The target is a winged helix DNA-binding domain-containing protein from a marine sediment metagenome.

Target sequence: MIEKGNILRKIGFYRTLGILPSDGKSIKLNEFYAKLIKTDNYNTFLRVKIELLKKKIIEIDYNQKRNRHIRLTGNGVVLKFRLKELINQIEKGDEK

Starting binder, a 92-residue minibinder: NVVARATFQDGDDEVVVTVSPRRGRRPSRKRDSGAEVEIVTYTATVRRGDLVGSMNAIVLARGQEEEDLVDESDFDPDEFIDFAYVNFKASQ

Structure prediction before any mutation:
Amino acid sequence: MIEKGNILRKIGFYRTLGILPSDGKSIKLNEFYAKLIKTDNYNTFLRVKIELLKKKIIEIDYNQKRNRHIRLTGNGVVLKFRLKELINQIEKGDEK
Amino acid sequence: NVVARATFQDGDDEVVVTVSPRRGRRPSRKRDSGAEVEIVTYTATVRRGDLVGSMNAIVLARGQEEEDLVDESDFDPDEFIDFAYVNFKASQ
């Protein structure tokens, strides 16, 4: 049961995991934004950012102003993999 | 009432981004009928010469409760500036 307000109901969760490299390598935060704005606005990310950080699903490197990086953590990488497995199982229903 | 500012070089042009807050109220999404929540709307204004663009982000005022809104204490205006600049560049 996925209750209202759960991060799994927020599109920003899936967008963020989809954009970030599956192997946990970091990308520039502005590269992440450039990919995000193709489909979404800033609030899409803002709604999930704090929870993703608190639950250690993502990390943001704040060491350099205007040159920040973002990545999936180890937990984030595993979580993305498990979500891909769930999606694949759902799509098995389309096989002929 | 600018709370953050940054300047970027875009070729020979200087692009200035400022962020300003505006407090307001909106209807709550909770089931309590007629309830309102206090919000803060941050506007990022991007200027290159006479060309001006803007974008908004909406957060929850401190002490308020609402679904899908982040508390104003968790809002980073410098990150919003970076996003606004990326958005401006993509629109050019």

Every structure and every binding outcome below comes from a prediction model's computation; none has been measured in the laboratory.

What happens if the starting design, which is the first current lead, takes I58T/E67D? In the binder's strand 4, I58 forms a hydrogen bond through its backbone to the target's N43. In a loop, the binder's E67 lies against the target's K4 and forms a salt bridge with it, an attraction between opposite charges. The double mutant is predicted to bind about as well as before, so the current lead stays. T58 keeps the backbone bond, which doesn't depend on the side chain. D67 loses its steady contact with K4, perhaps because its side chain is shorter.

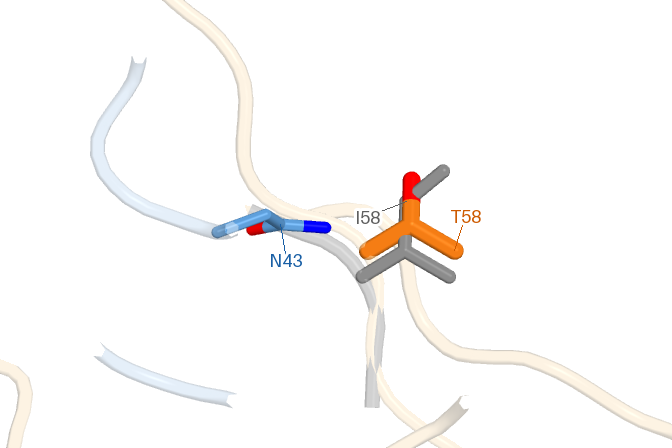
Close-up of I58T near the target's N43, with the old side chain in gray, the new one in orange and the target's residues in blue. Only one of the repeated predictions is pictured each time, with dashes for its possible hydrogen bonds; the text counts only contacts that most of the models share.

Could larger, more polar rings help on strand 4? M55Y/A57H tests this in the binder. M55 only grazes the target's Y42, while A57 rests against that same tyrosine. This design is predicted to impair binding badly, and the lead is unchanged. H57 reaches Y42, N43 and L46, yet Y55 finds no steady partner and the backbone bond from I58 to N43 disappears. The larger side chains may disturb how the strand sits, though the two mutations can't be separated.

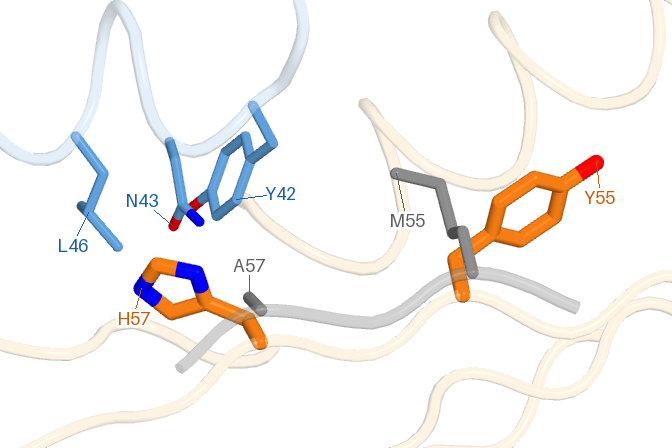
Close-up of A57H and M55Y beside the target's Y42, N43 and L46.

What if A57 instead becomes a small, branched, nonpolar residue, through A57V alone? The alanine being replaced touches the target's Y42. The modelled interaction gets stronger, and A57V becomes the current lead. The contacts don't fully explain this: V57 only lightly meets Y42, N43 and L46, and I58's backbone bond to N43 is lost. Valine's extra nonpolar bulk is a plausible reason.

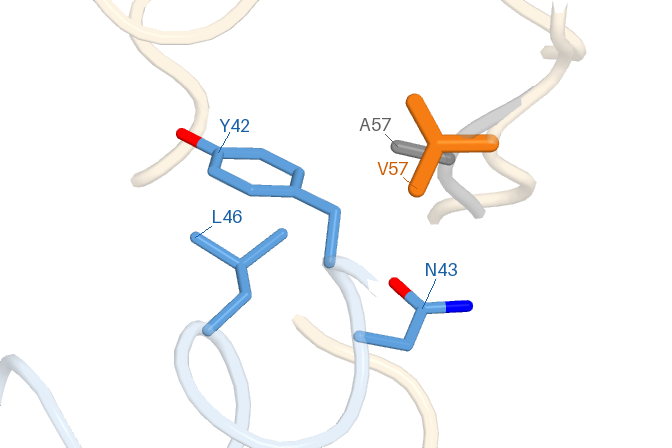
Close-up of A57V beside the target's Y42, N43 and L46.

Now consider V59A/E79L. The binder's V59, on strand 4, just brushes the target's L46. E79, on helix 1, forms salt bridges with the target's K49 and R68 and a hydrogen bond to its Y62. Would a greasy side chain serve better there? By the model, this design is less likely to bind, and it is set aside. L79 still lies against K49, Y62 and R68, but it can't pair with their charges, which may matter. A59 has no steady contact, so its share of the loss is unknown.

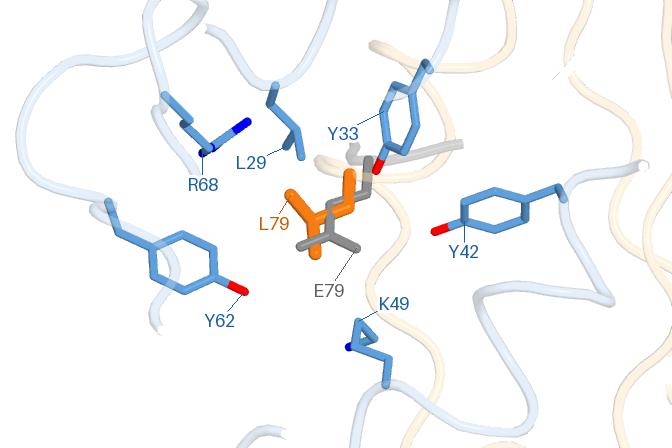
Close-up of E79L among the target's L29, Y33, Y42, K49, Y62 and R68.

Does the binder need a negative charge at 67, or an aromatic ring at 80? E67K/F80L changes both. In the current lead, E67 makes only slight contact with the target's K4, while F80, on helix 1, sits against its Y42. The score barely moves, and the lead stays. K67 makes no steady contact, as might be expected of two like charges, while L80 still covers Y42, so one nonpolar side chain seems able to stand in for another.

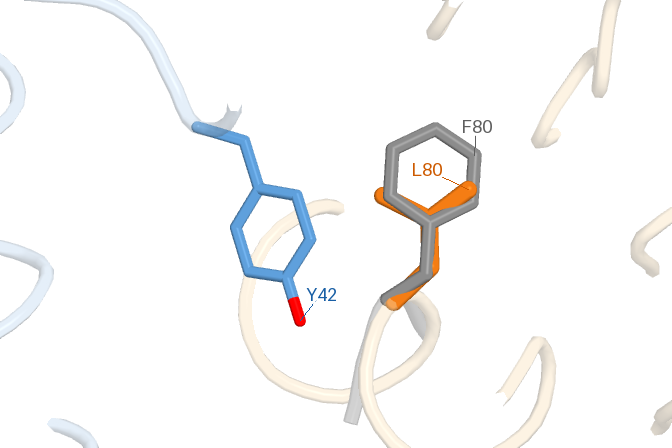
Close-up of F80L against the target's Y42.

How about D74P/F80I? The binder's D74, in the loop before helix 1, touches the target's I50, and F80 again covers Y42. This design is inferior by the score and isn't carried forward. Both new residues keep those contacts, so the cause must be sought elsewhere: F8 no longer meets the target's R66, and D76 loses its salt bridge with R68. Proline's rigidity may have shifted the loop, but the pairing leaves that open.

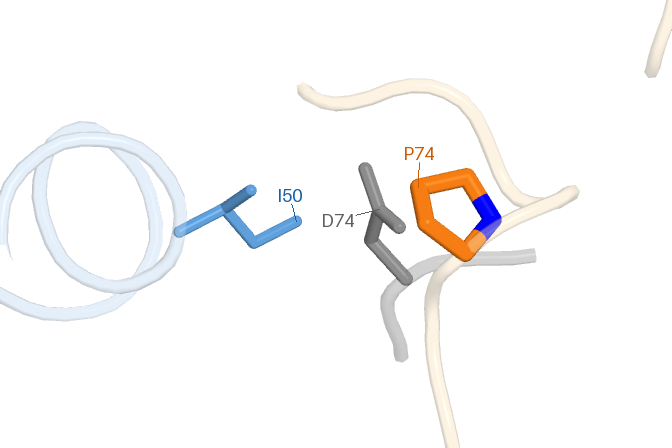
Close-up of D74P beside the target's I50.

What does a single added hydroxyl do? F83Y tests it on helix 1, where the binder's F83 nestles against the target's Y33, I37 and Y42. Predicted binding is essentially unchanged, so the lead keeps its phenylalanine. Y83 holds the same neighbors, adds N41, and its side chain gains a hydrogen bond to the backbone of Y42. Here, an extra polar contact brings no clear predicted gain.

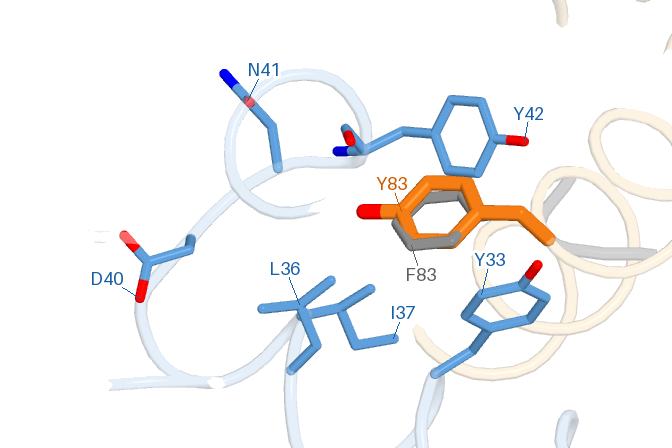
Close-up of F83Y among the target's Y33, L36, I37, D40, N41 and Y42.

Would two big aromatic residues bury more surface? V70W/D82Y offers them. The binder's V70, in a loop, contacts the target's L46 and R47; D82, on helix 1, lies against R66 and forms a salt bridge with it. The design is predicted to diminish binding severely, and the lead stands. The model can't place either new side chain with confidence, so there are no contacts to interpret. Loss of the negative charge facing R66 is one possible factor, and the bulk of tryptophan another.

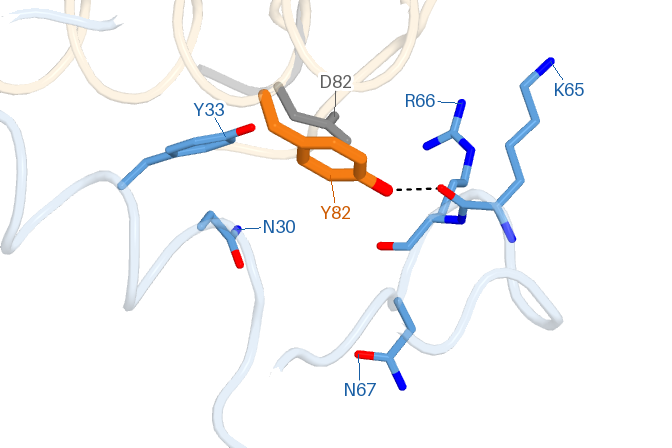
Close-up of D82Y near the target's N30, Y33, K65, R66 and N67.

Return to position 79, this time with one mutation: E79I. The glutamate still pairs with the target's K49 and R68 and bonds to Y62. Can a nonpolar residue replace it? The modelled interaction gets far weaker, and the lead is kept. I79 rests on L29 and Y62, but both salt bridges and the hydrogen bond are gone. With no second mutation to blame, an uncharged side chain looks like a poor match for this spot.

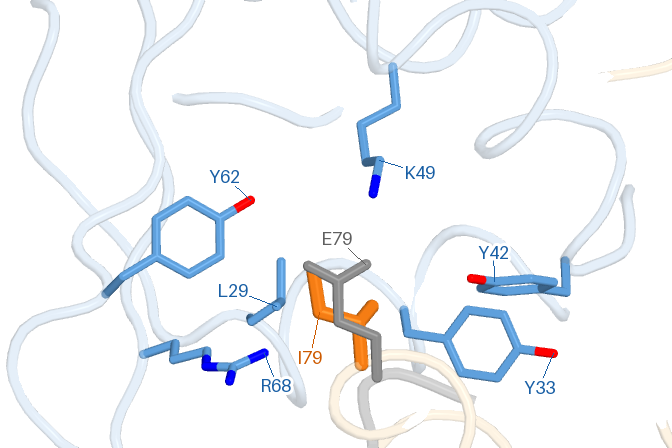
Close-up of E79I among the target's L29, Y33, Y42, K49, Y62 and R68.

Suppose the acid stays but becomes shorter, while a loop residue becomes longer: V70M/E79D. V70 touches the target's L46 and R47, and E79 has the polar partners just described. This design is predicted to boost binding and becomes the current lead. M70 now meets L46 and I50. D79 forms hydrogen bonds to Y33 and Y42 and a salt bridge with K49. Both changes suit their surroundings, but this result alone can't divide the credit.

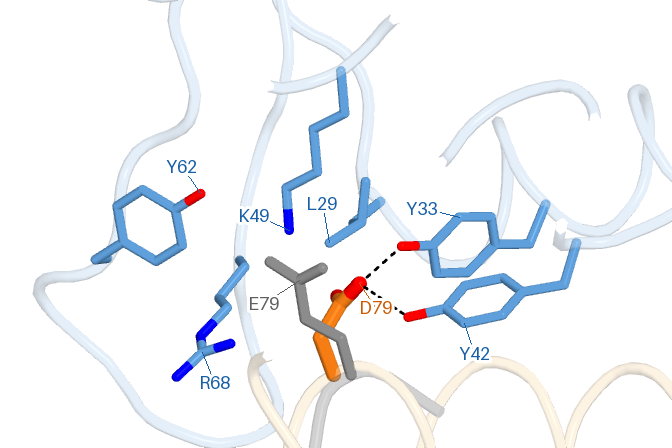
Close-up of E79D among the target's L29, Y33, Y42, K49, Y62 and R68.

Which acid does position 79 prefer once M70 is in place? D79E puts the longer one back, replacing an aspartate that bonds to the target's Y33 and Y42 and pairs with K49. The reversal is predicted to impair binding, so D79 stays. E79 regains its salt bridges with K49 and R68 but loses the bonds to the two tyrosines. Two salt bridges don't make up the difference, which suggests that side-chain length matters here as well as charge.

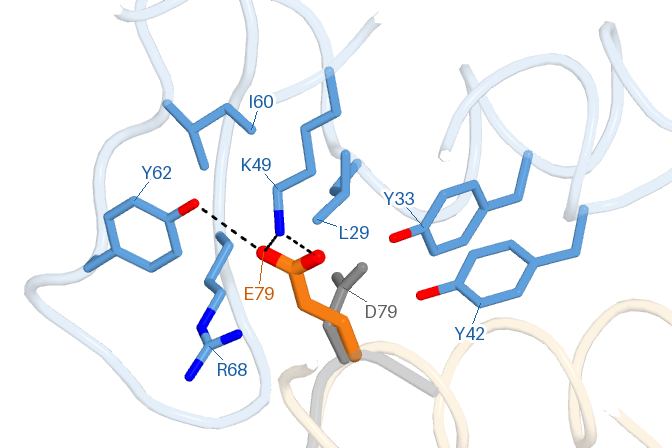
Close-up of D79E among the target's L29, Y33, Y42, K49, I60, Y62 and R68.

Is V57 still useful in this new setting? V57A removes it from strand 4, where it sits against the target's Y42. The design is less likely to bind, by the model, and valine remains. A57 also touches Y42, so the listed contact doesn't separate the two; valine's greater nonpolar bulk is again the simplest inference. The binder's A6 also loses its contact with R66.

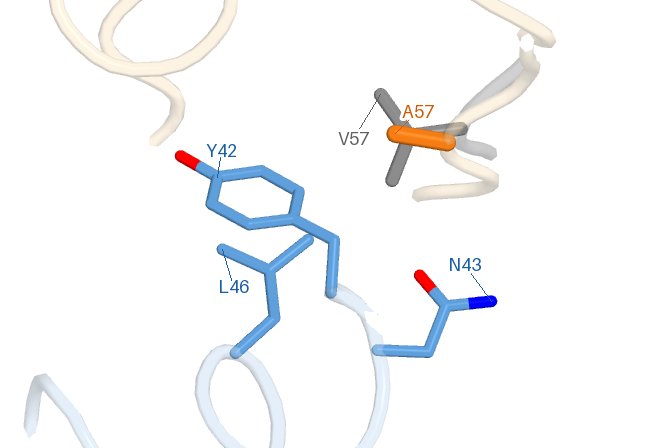
Close-up of V57A beside the target's Y42, N43 and L46.

What if the tyrosine at 83 is tried again, now with a change on strand 4: G53A/F83Y? The binder's G53 has no steady target contact, while F83 lies against the target's Y33, I37 and Y42. This time the design is superior by the score, and both mutations enter the current lead. A53 still touches nothing on the target. Y83 keeps its three neighbors and gains a side-chain hydrogen bond to the backbone of Y42. Since F83Y alone made no clear difference in an earlier lead, the gain may come from G53A, the pairing or the altered background.

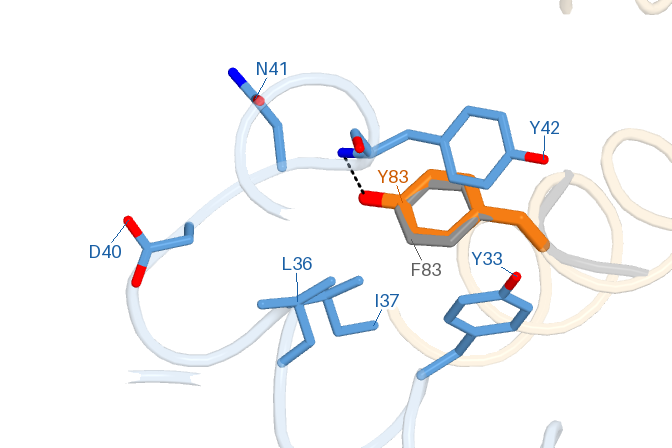
Close-up of F83Y among the target's Y33, L36, I37, D40, N41 and Y42.

Next, A6L/D68N. On strand 1, the binder's A6 touches the target's R66; in a loop, D68 forms a salt bridge with its K10. Do more bulk and less charge help? This design is predicted to diminish binding, and the lead holds. L6 still meets R66, but F8 loses its contact there and D78 its salt bridge. N68 turns to R47, and, being neutral, can't replace the salt bridge with K10. Either change could be responsible.

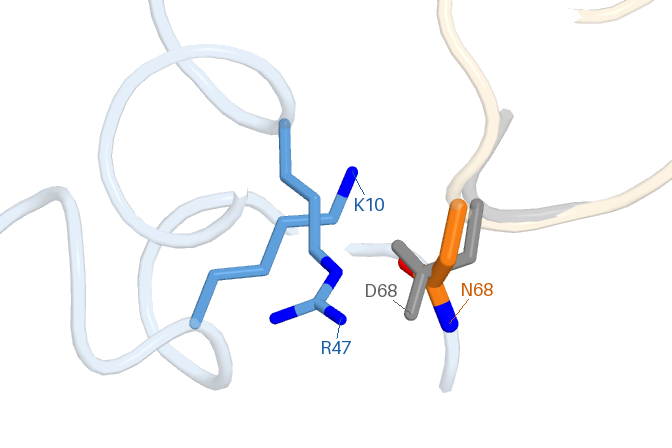
Close-up of D68N near the target's K10 and R47.

Does position 83 need a ring at all? Y83L removes it, along with the hydroxyl that bonds to the backbone of the target's Y42; the tyrosine also lies against Y33, I37 and Y42. The modelled interaction becomes much weaker, and Y83 stays. L83 still meets Y33 and Y42 but loses I37 and the hydrogen bond. A flat aromatic surface probably fills this site better than leucine does.

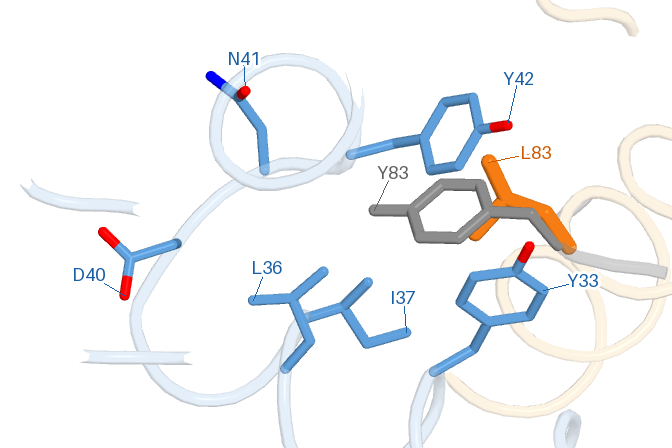
Close-up of Y83L among the target's Y33, L36, I37, D40, N41 and Y42.

Finally, can F75L/N87V make the binder's edges greasier without harm? F75, in the loop before helix 1, lightly meets the target's Y42 and L46, and N87, on the helix, grazes I37. The design is predicted to impair binding, so the lead is unchanged. L75 makes the same light contacts and V87 settles more firmly on I37. The contacts therefore don't explain the drop.

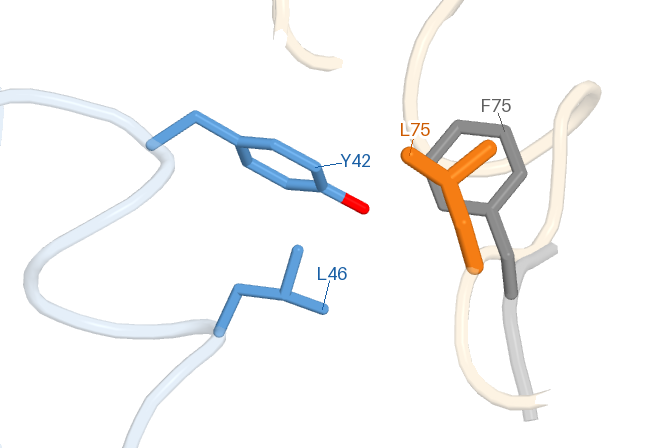
Close-up of F75L near the target's Y42 and L46.

The best design overall carries G53A/A57V/V70M/E79D/F83Y and is predicted to bind far better than the starting one.

Final binder: NVVARATFQDGDDEVVVTVSPRRGRRPSRKRDSGAEVEIVTYTATVRRGDLVASMNVIVLARGQEEEDLMDESDFDPDDFIDYAYVNFKASQ

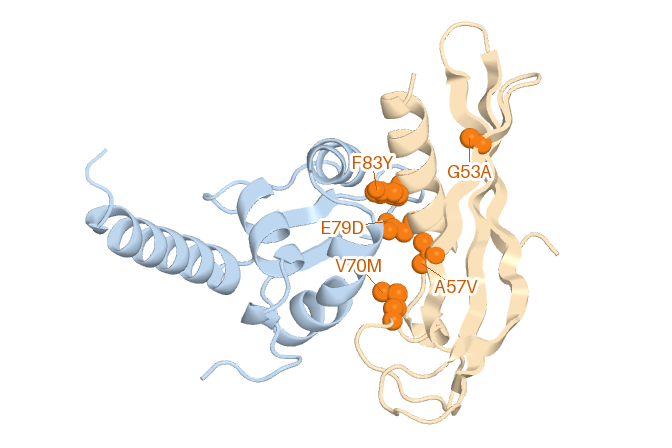
The whole final complex, with the target in pale blue, the binder in pale orange and the side chains that differ from the start as orange spheres.

What do the predictions favor against this target? Helix 1 of the binder carries much of the interface. Position 83 favors an aromatic side chain against the target's Y33, I37 and Y42; leucine is much worse, while the advantage of tyrosine over phenylalanine is unsettled. Position 79 favors a short acid that can reach Y33, Y42 and K49: glutamate is weaker beside M70, and isoleucine fared badly in an earlier lead. Position 80 needs nonpolar cover for Y42, though not necessarily a ring.

On strand 4, position 57 favors valine over alanine, a preference seen in two backgrounds. In the loop, M70 suits the nonpolar L46 and I50, but its own contribution was never isolated.

The target also presents many positive charges, and the binder answers with acids: D68 to K10, D76 to R68, and D78 and D82 to R66. Keeping these is sensible, although the evidence from D68N and D82Y is clouded by their partner mutations. Not every salt bridge counts equally, since changes at E67 cost little in the designs that included them. It seems best to avoid nonpolar replacements at 79, to be wary of bulky aromatics at 55, 70 and 82, and to remember that keeping a contact doesn't guarantee keeping predicted affinity.